Side-chain swaps in a minibinder against restriction endonuclease subunit S

The binder covers a largely hydrophobic surface on a bacterial restriction endonuclease subunit S: one face of a long helix, a shorter helix beside it, and a proline-rich loop. Polar and charged side chains line the edges.

Target sequence: MSEIAYLEMGISPKGDSVSSDPKSGIEFHQGKSLFGDMYLNHSSQYTSTPIKIAPSGSIVMSVRAPVGDVNIVDRNIAIGRGLCALWGKERLDTKFLYYWLNASSYEIKARSFGSTFDAINTTEIRTLRVPVPPLQIQREIVRILDNFTELTAELTVELAARQKQYQYYRDKLLTFKEKKT

Starting binder: SESEEERKRILEEIVAESIEALVEVIIEYGMTDEEALQALMIILNQFRGYGDIVYEVLERILEEYGDEELKELFLKVFRKFGFERYLRRRRRR

This is the structural model for those sequences.
């Protein structure tokens, strides 16, 4: 890992530097509580004194219970002690790394079993064996997975809308007070 | 429901297209067994819940190509990964 990717372990800012005012600083995440399906949701916490930054386009990974969940960030954020940030060097596409980490969460979790806090340290992350095929292969794999993710997300939204519409009309028909004839 | 049957059919096509695209990448770039294994593992993680569809699509595609070595590689990954195994391993953490 360390030869092919950058790693920044999170460091929590001082408590009195954290507020709910977005004008007060940089968006702050202590741990994974706002992880979405793939992209990190926005926090209502901000720090005026960020110590560790996850850059836009990087991966954040939970390093404390539960270990090994990953999300992509689409903006610069400050990260606390429950997270680390990862992104690829020249030979490793960062989104390929995301998909690999997501698929490998069991192995990452297993590396934390040596701790009563169920945590993973810098050395354990750096020794993860990430496959590094040629960049063009990495990009082809990412393209396949991005297309699948996009098409299934659109399908899920369409199905939810159709189900809501069906339930509305069905409920209307079943609860109507007709029979006034 | 008709919308649920249409959804399943569309999803089956998306899965088949994704697997066919992976097979073509493996062949076109001459991927090693280890590279193909890792690519398949990553892609199968995205197909959680559709293991029966994936298995049938893989068998059909690999029989069409007639490459027994590639077929054995995919079956090895499918047995090792087991789709439901991915979901269970995440819950057992």
């Amino acid at each position: 890992m360390s030869e092919i990717a950058y790693l920044e372990m999170g460091i929590s800012p001082k408590g009195d530097s954290v507020s709910s005012d977005p004008k007060s600083g940089i968006e702050f995440h202590q741990g994974k509580s706002l992880f979405g399906d793939m992209y990190l949701n926005h926090s209502s916490q901000y720090t005026s004194t960020p110590i560790k930054i996850a850059p836009s386009g990087s991966i954040v990974m939970s390093v404390r219970a539960p270990v090994g969940d990953v999300n992509i960030v689409d903006r610069n954020i400050a990260i606390g002690r429950g997270l680390c940030a990862l992104w690829g060097k020249e030979r490793l596409d960062t989104k390929f790394l995301y998909y690999w980490l997501n698929a490998s969460s069991y192995e990452i979790k297993a590396r934390s079993f040596g701790s009563t806090f169920d945590a993973i340290n810098t050395t354990e992350i750096r020794t993860l064996r990430v496959p590094v095929p040629p960049l063009q292969i990495q990009r082809e794999i990412v393209r396949i997975l991005d297309n699948f993710t996009e098409l299934t997300a659109e399908l899920t939204v369409e199905l939810a809308a159709r189900q809501k519409q069906y339930q509305y009309y069905r409920d209307k028909l079943l609860t109507f007070k007709e029979k006034k004839t | 429901s008709e919308s649920e049957e249409e959804r399943k059919r569309i999803l089956e096509e998306i899965v088949a297209e994704s697997i066919e695209a992976l097979v073509e990448v493996i062949i076109e770039y001459g991927m090693t067994d280890e590279e193909a294994l890792q690519a398949l593992m990553i892609i199968l993680n995205q197909f959680r819940g559709y293991g029966d569809i994936v298995y049938e699509v893989l068998e059909r595609i690999l029989e069409e190509y007639g490459d027994e070595e590639l077929k054995e590689l995919f079956l090895k990954v499918f047995r090792k990964f087991g789709f439901e195994r991915y979901l269970r391993r995440r819950r057992r953490r």

The structures are predictions, and every change in binding comes from a computational assessment of them, not from measurement.

The binder has 93 residues, so every residue numbered higher than that belongs to the target. At the start, binder helix 1 follows the long target helix from I137 to L159, while helix 2 lies against F96, Y99, W100, L145 and F148. Each design is made from, and compared with, the best one so far, called the reference.

1. S18→K with R89→Y is predicted to bind more weakly than the starting binder. S18, in helix 1, only grazes target I144 and F148, whereas lysine lies against both and N147. Binder L22 gains contacts, but Y29, A39 and I43 lose theirs with E140, I141 and L145, respectively. Position 89 has no lasting contact either way, so the lysine may be disturbing the fit, though the swaps are not separated. Neither is kept.

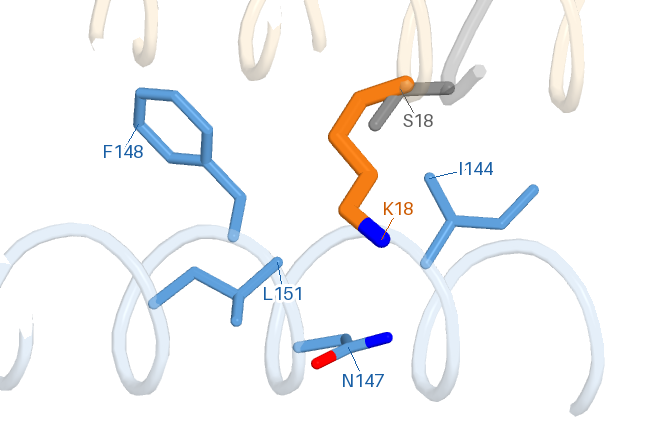
S18→K beside target I144, N147, F148 and L151, with the old side chain gray, the new one orange and target residues blue. In every panel, a dashed line is a polar contact in that particular model; the text counts only contacts that most of the models share.

2. Y29→H leaves predicted binding about the same. The smaller ring, in helix 1, still meets target Q136 and I137 but no longer reaches E140, which suggests that this contact is worth little. The reference stands.

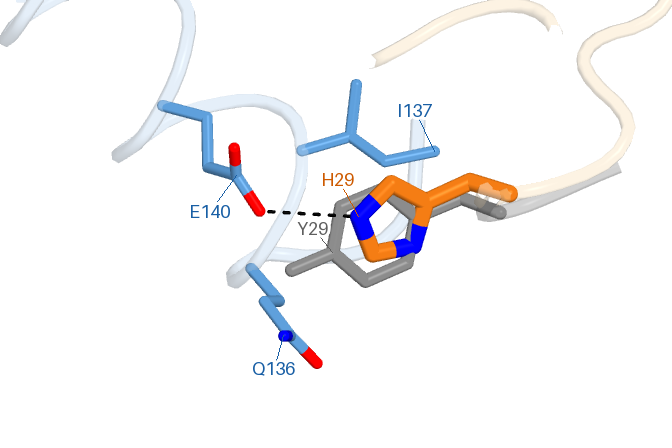
Y29→H with target Q136, I137 and E140.

3. With K8→R and V15→I, the design is predicted to bind more tightly, and it becomes the reference. Both sit in helix 1. Position 8 makes no consistent contact before or after, and isoleucine at 15 only brushes target F148, as valine does. The contacts neither explain the gain nor say which swap supplies it.

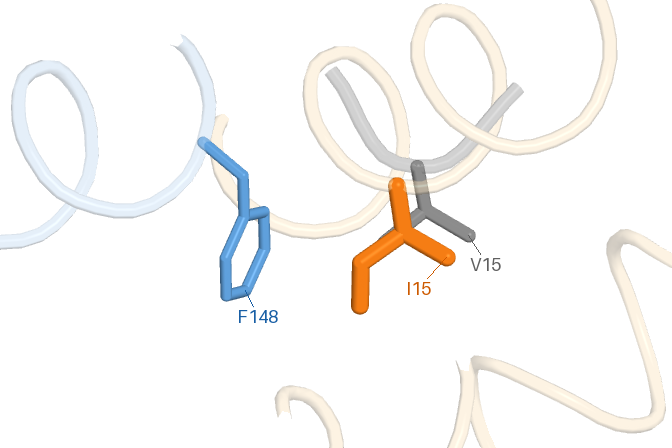
V15→I near target F148.

4. E35→H makes no appreciable difference to predicted binding. Either side chain rests on P133 in the target loop, so this helix 2 position seems not to need a negative charge. Binder R7 also loses a contact with L155. E35 stays.

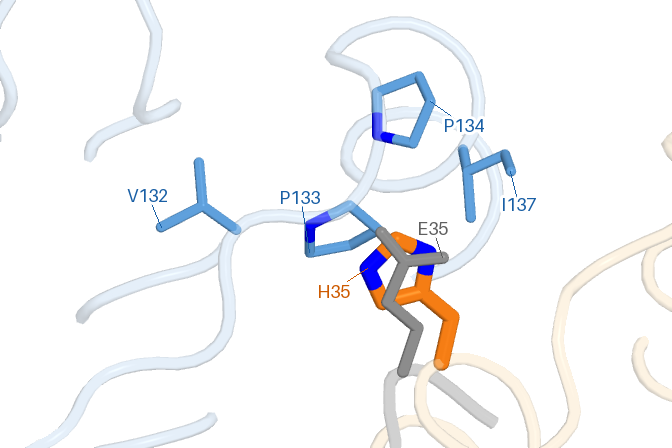
E35→H with target V132, P133, P134 and I137.

5. A21→Y is predicted to bind more weakly and is dropped. The tyrosine keeps alanine's contact with target I144 and adds a hydrogen bond to E140. Along the same helix, I15 settles against F148 while R7 leaves L155. A likely reading is that the helices approach closely here, and accommodating a large ring costs more than the hydrogen bond returns.

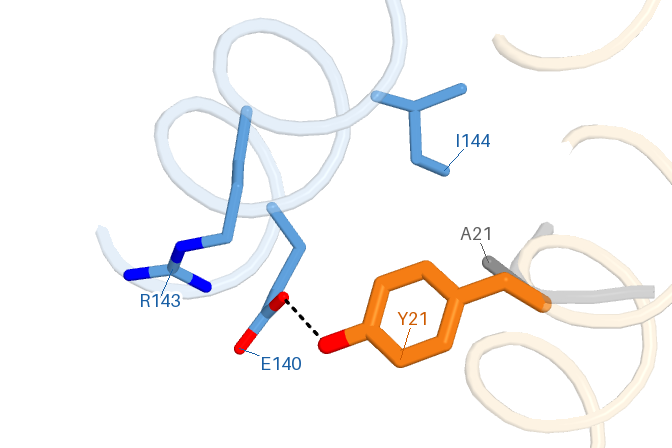
A21→Y beside target E140, R143 and I144.

6. Together, M41→K and I42→M give a design predicted to bind more tightly. In helix 2, M41 hardly reaches target A103, while lysine lies against it, hydrogen-bonds to S104 and forms a salt bridge with E107. At 42, flexible methionine retains the aromatic group of F96, Y99 and W100 and extends to L145. Binder Y29, A39 and I43 give up some contact. Both charge pairing at the edge and better hydrophobic filling are plausible causes, and both swaps enter the reference.

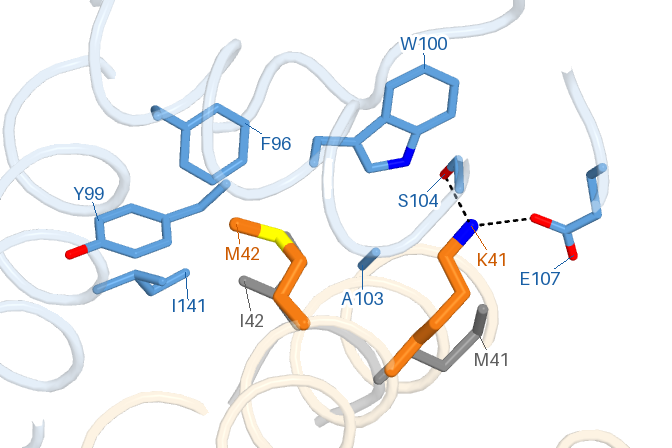
M41→K and I42→M among target F96, Y99, W100, A103, S104, E107 and I141.

7. After E35→D and N45→F, predicted binding is essentially unchanged. Aspartate sits against target P133, which E35 only skims in this reference, and phenylalanine adds N102 to the existing contact with A103. Binder Y29 and A39 pick up Q136 and I141. The added contact brings no evident net benefit, and neither swap is carried forward.

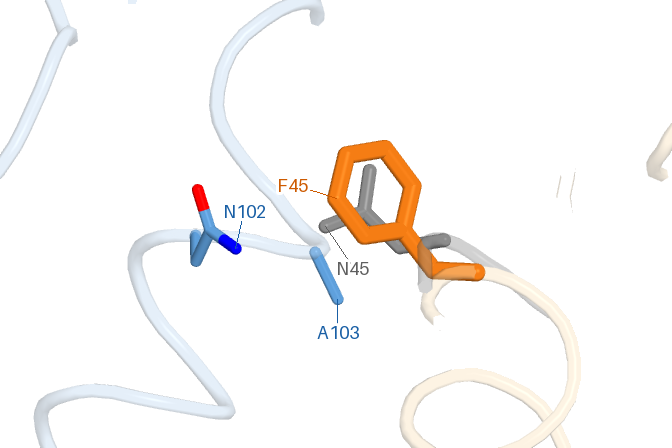
N45→F with target N102 and A103.

8. The design carrying L22→Y and Q46→N is predicted to bind more weakly. Q46, in helix 2, spans target Y99, L145 and F148. The shorter asparagine keeps L145 and hydrogen-bonds to N102 and the Y99 backbone, but no longer packs against either aromatic residue. At 22, tyrosine loses leucine's faint touch on I141. Binder Q38 also lets go of W100 and P131, and K41 of A103. These losses may outweigh the new hydrogen bonds, though either swap could be responsible. Both are discarded.

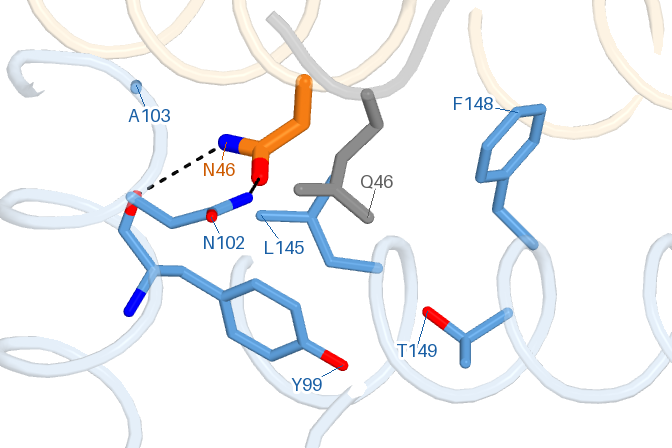
Q46→N amid target Y99, N102, A103, L145, F148 and T149.

9. S3→V is predicted to bind more tightly and joins the reference. Serine, near the beginning of helix 1, has no stable partner on the target, whereas valine meets Y166. A small hydrophobic group against this aromatic residue probably lengthens the interface along the target helix, and here the gain belongs to a single swap.

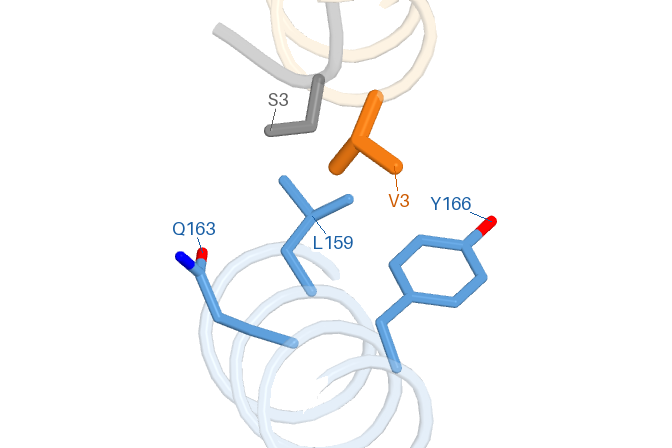
S3→V near target L159, Q163 and Y166.

10. With A21→P, the binder is predicted to bind more weakly, so alanine stays. Proline still touches target I144, and binder V25 gains I137, so the contacts alone do not account for the loss. Proline lacks the backbone amide hydrogen that a helix uses, and it probably strains helix 1.

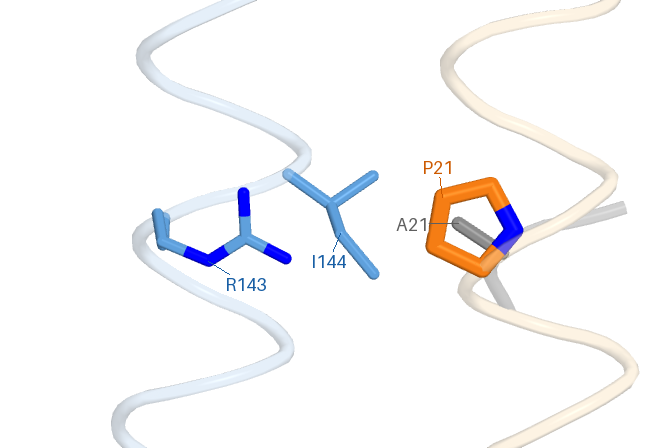
A21→P beside target R143 and I144.

11. Pairing R7→I with Q46→E yields a design predicted to bind more weakly. Position 7 keeps target L159, and binder V3 gains R162. Glutamate preserves the packing against Y99, L145 and F148, but the hydrogen bond that Q46 makes to T149 in this reference gives way to one with N102. Placing a charge among hydrophobic residues is a plausible cost, although R7→I cannot be cleared. The reference is unchanged.

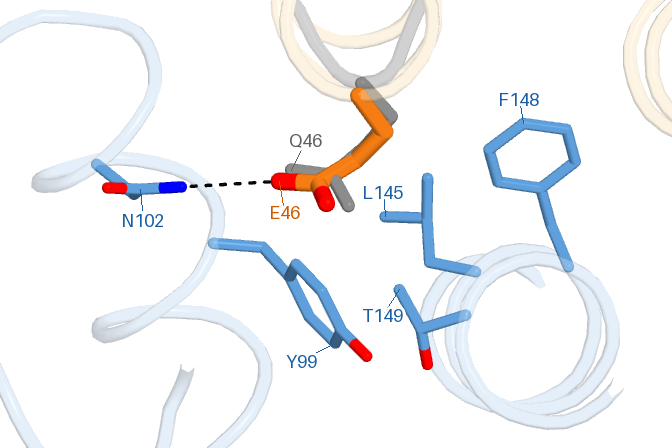
Q46→E with target Y99, N102, L145, F148 and T149.

12. I14→W, on its own, is predicted to bind more weakly and is not kept. Isoleucine in helix 1 fits against target F148 and L151. Tryptophan touches these and reaches T152 and L155, while binder Q46 loses F148. The bulky indole may crowd a site that isoleucine already fills well.

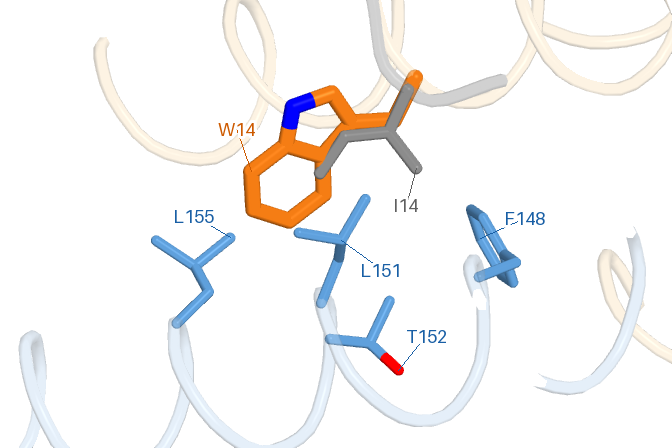
I14→W against target F148, L151, T152 and L155.

13. E2→L with I14→W is also predicted to bind more weakly. Neither glutamate nor leucine at 2 engages the target steadily, and tryptophan makes the same contacts as in design 12. This time Q46 keeps F148, which points to the tryptophan's own fit as the common problem. Both swaps are left behind.

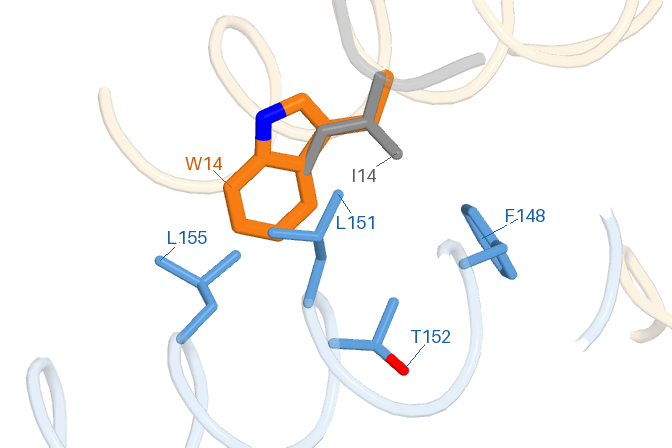
I14→W with target F148, L151, T152 and L155.

14. When I14→W and Q46→E are combined, the design is predicted to bind far more weakly. Tryptophan now touches only target L151, and glutamate again trades the T149 hydrogen bond for N102. Both positions lose F148. The drop exceeds that for tryptophan alone, so glutamate appears harmful at least in this setting, perhaps because the pair undoes the packing around F148. The reference holds.

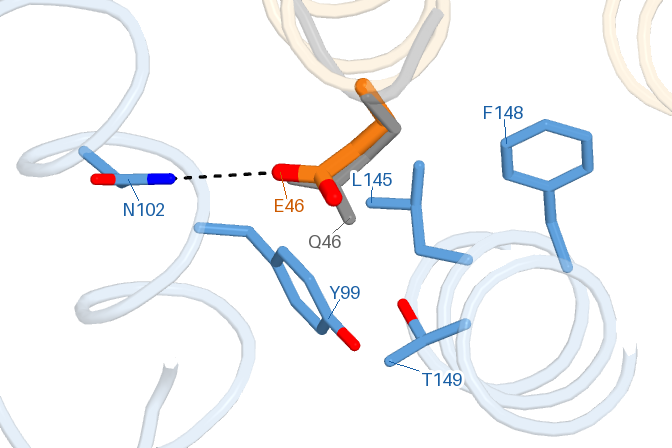
Q46→E beside target Y99, N102, L145, F148 and T149.

15. R91→E is predicted to bind about as tightly as the reference. Neither side chain, out in helix 5, has a persistent target contact, which probably explains why reversing the charge matters so little. Arginine remains.

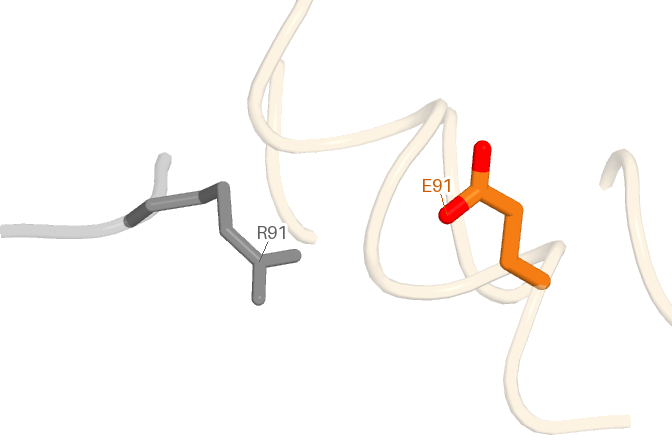
R91→E, with the old binder superimposed on the new pose and no target residue near enough to draw.

16. I15→M and E35→H give a binder predicted to bind more weakly, and neither is adopted. Methionine loses isoleucine's light touch on target F148, while histidine keeps P133. Binder K41 loses A103 and its hydrogen bond to S104, and Q46 loses Y99. Since E35→H is neutral in design 4, suspicion falls on the methionine, although that comparison uses an earlier reference.

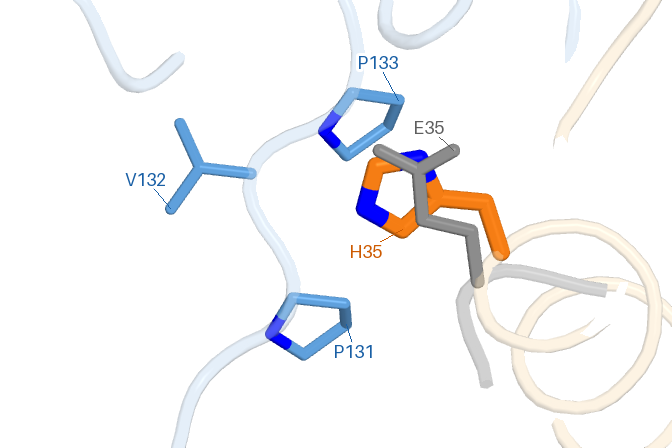
E35→H near target P131, V132 and P133.

The best overall is design 9, which carries S3→V, K8→R, V15→I, M41→K and I42→M. It is predicted to bind far more tightly than the starting binder, and its interface is modelled with confidence.

Final binder: SEVEEERRRILEEIIAESIEALVEVIIEYGMTDEEALQALKMILNQFRGYGDIVYEVLERILEEYGDEELKELFLKVFRKFGFERYLRRRRRR

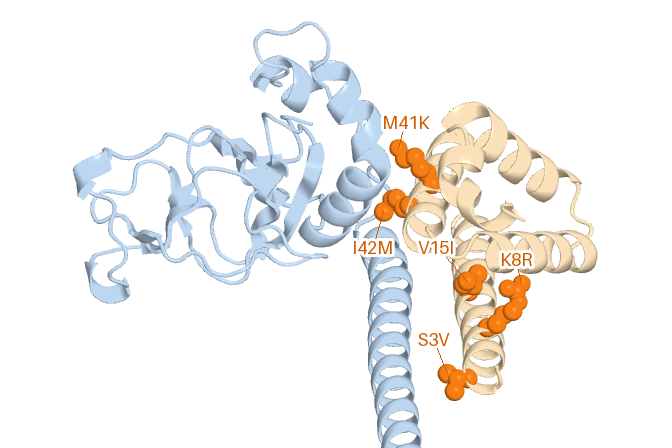
The final complex, with the target pale blue, the binder pale orange and the side chains that differ from the start as orange spheres.

Against this target, the predictions favor a long stripe of modestly sized hydrophobic side chains on binder helix 1: V3 on target Y166, I10 and L11 on L155, I14 on F148 and L151, A21 on I144, and L22 on I141. Binder E6 adds a salt bridge to R162. R8 and I15 are favored as a pair, for reasons the contacts leave open.

On helix 2, they favor a flexible hydrophobic residue at 42, against the target's aromatic group and L145, together with lysine at 41 beside S104 and E107. Neutral glutamines supply hydrogen bonds, Q38 to W100 and Q46 to T149, and Q46 joins binder I14, F47 and Y50 around target F148.

The predictions disfavor tryptophan at 14 and tyrosine or proline at 21. Shortening or charging Q46, lysine at 18 and methionine at 15 also look unfavorable, though that evidence comes from paired swaps. Positions 29, 35, 45 and 91 tolerate the swaps in designs 2, 4, 7 and 15 without gain. Touching more of the target is not enough in itself: the favored side chains appear to suit both the local chemistry and the room available.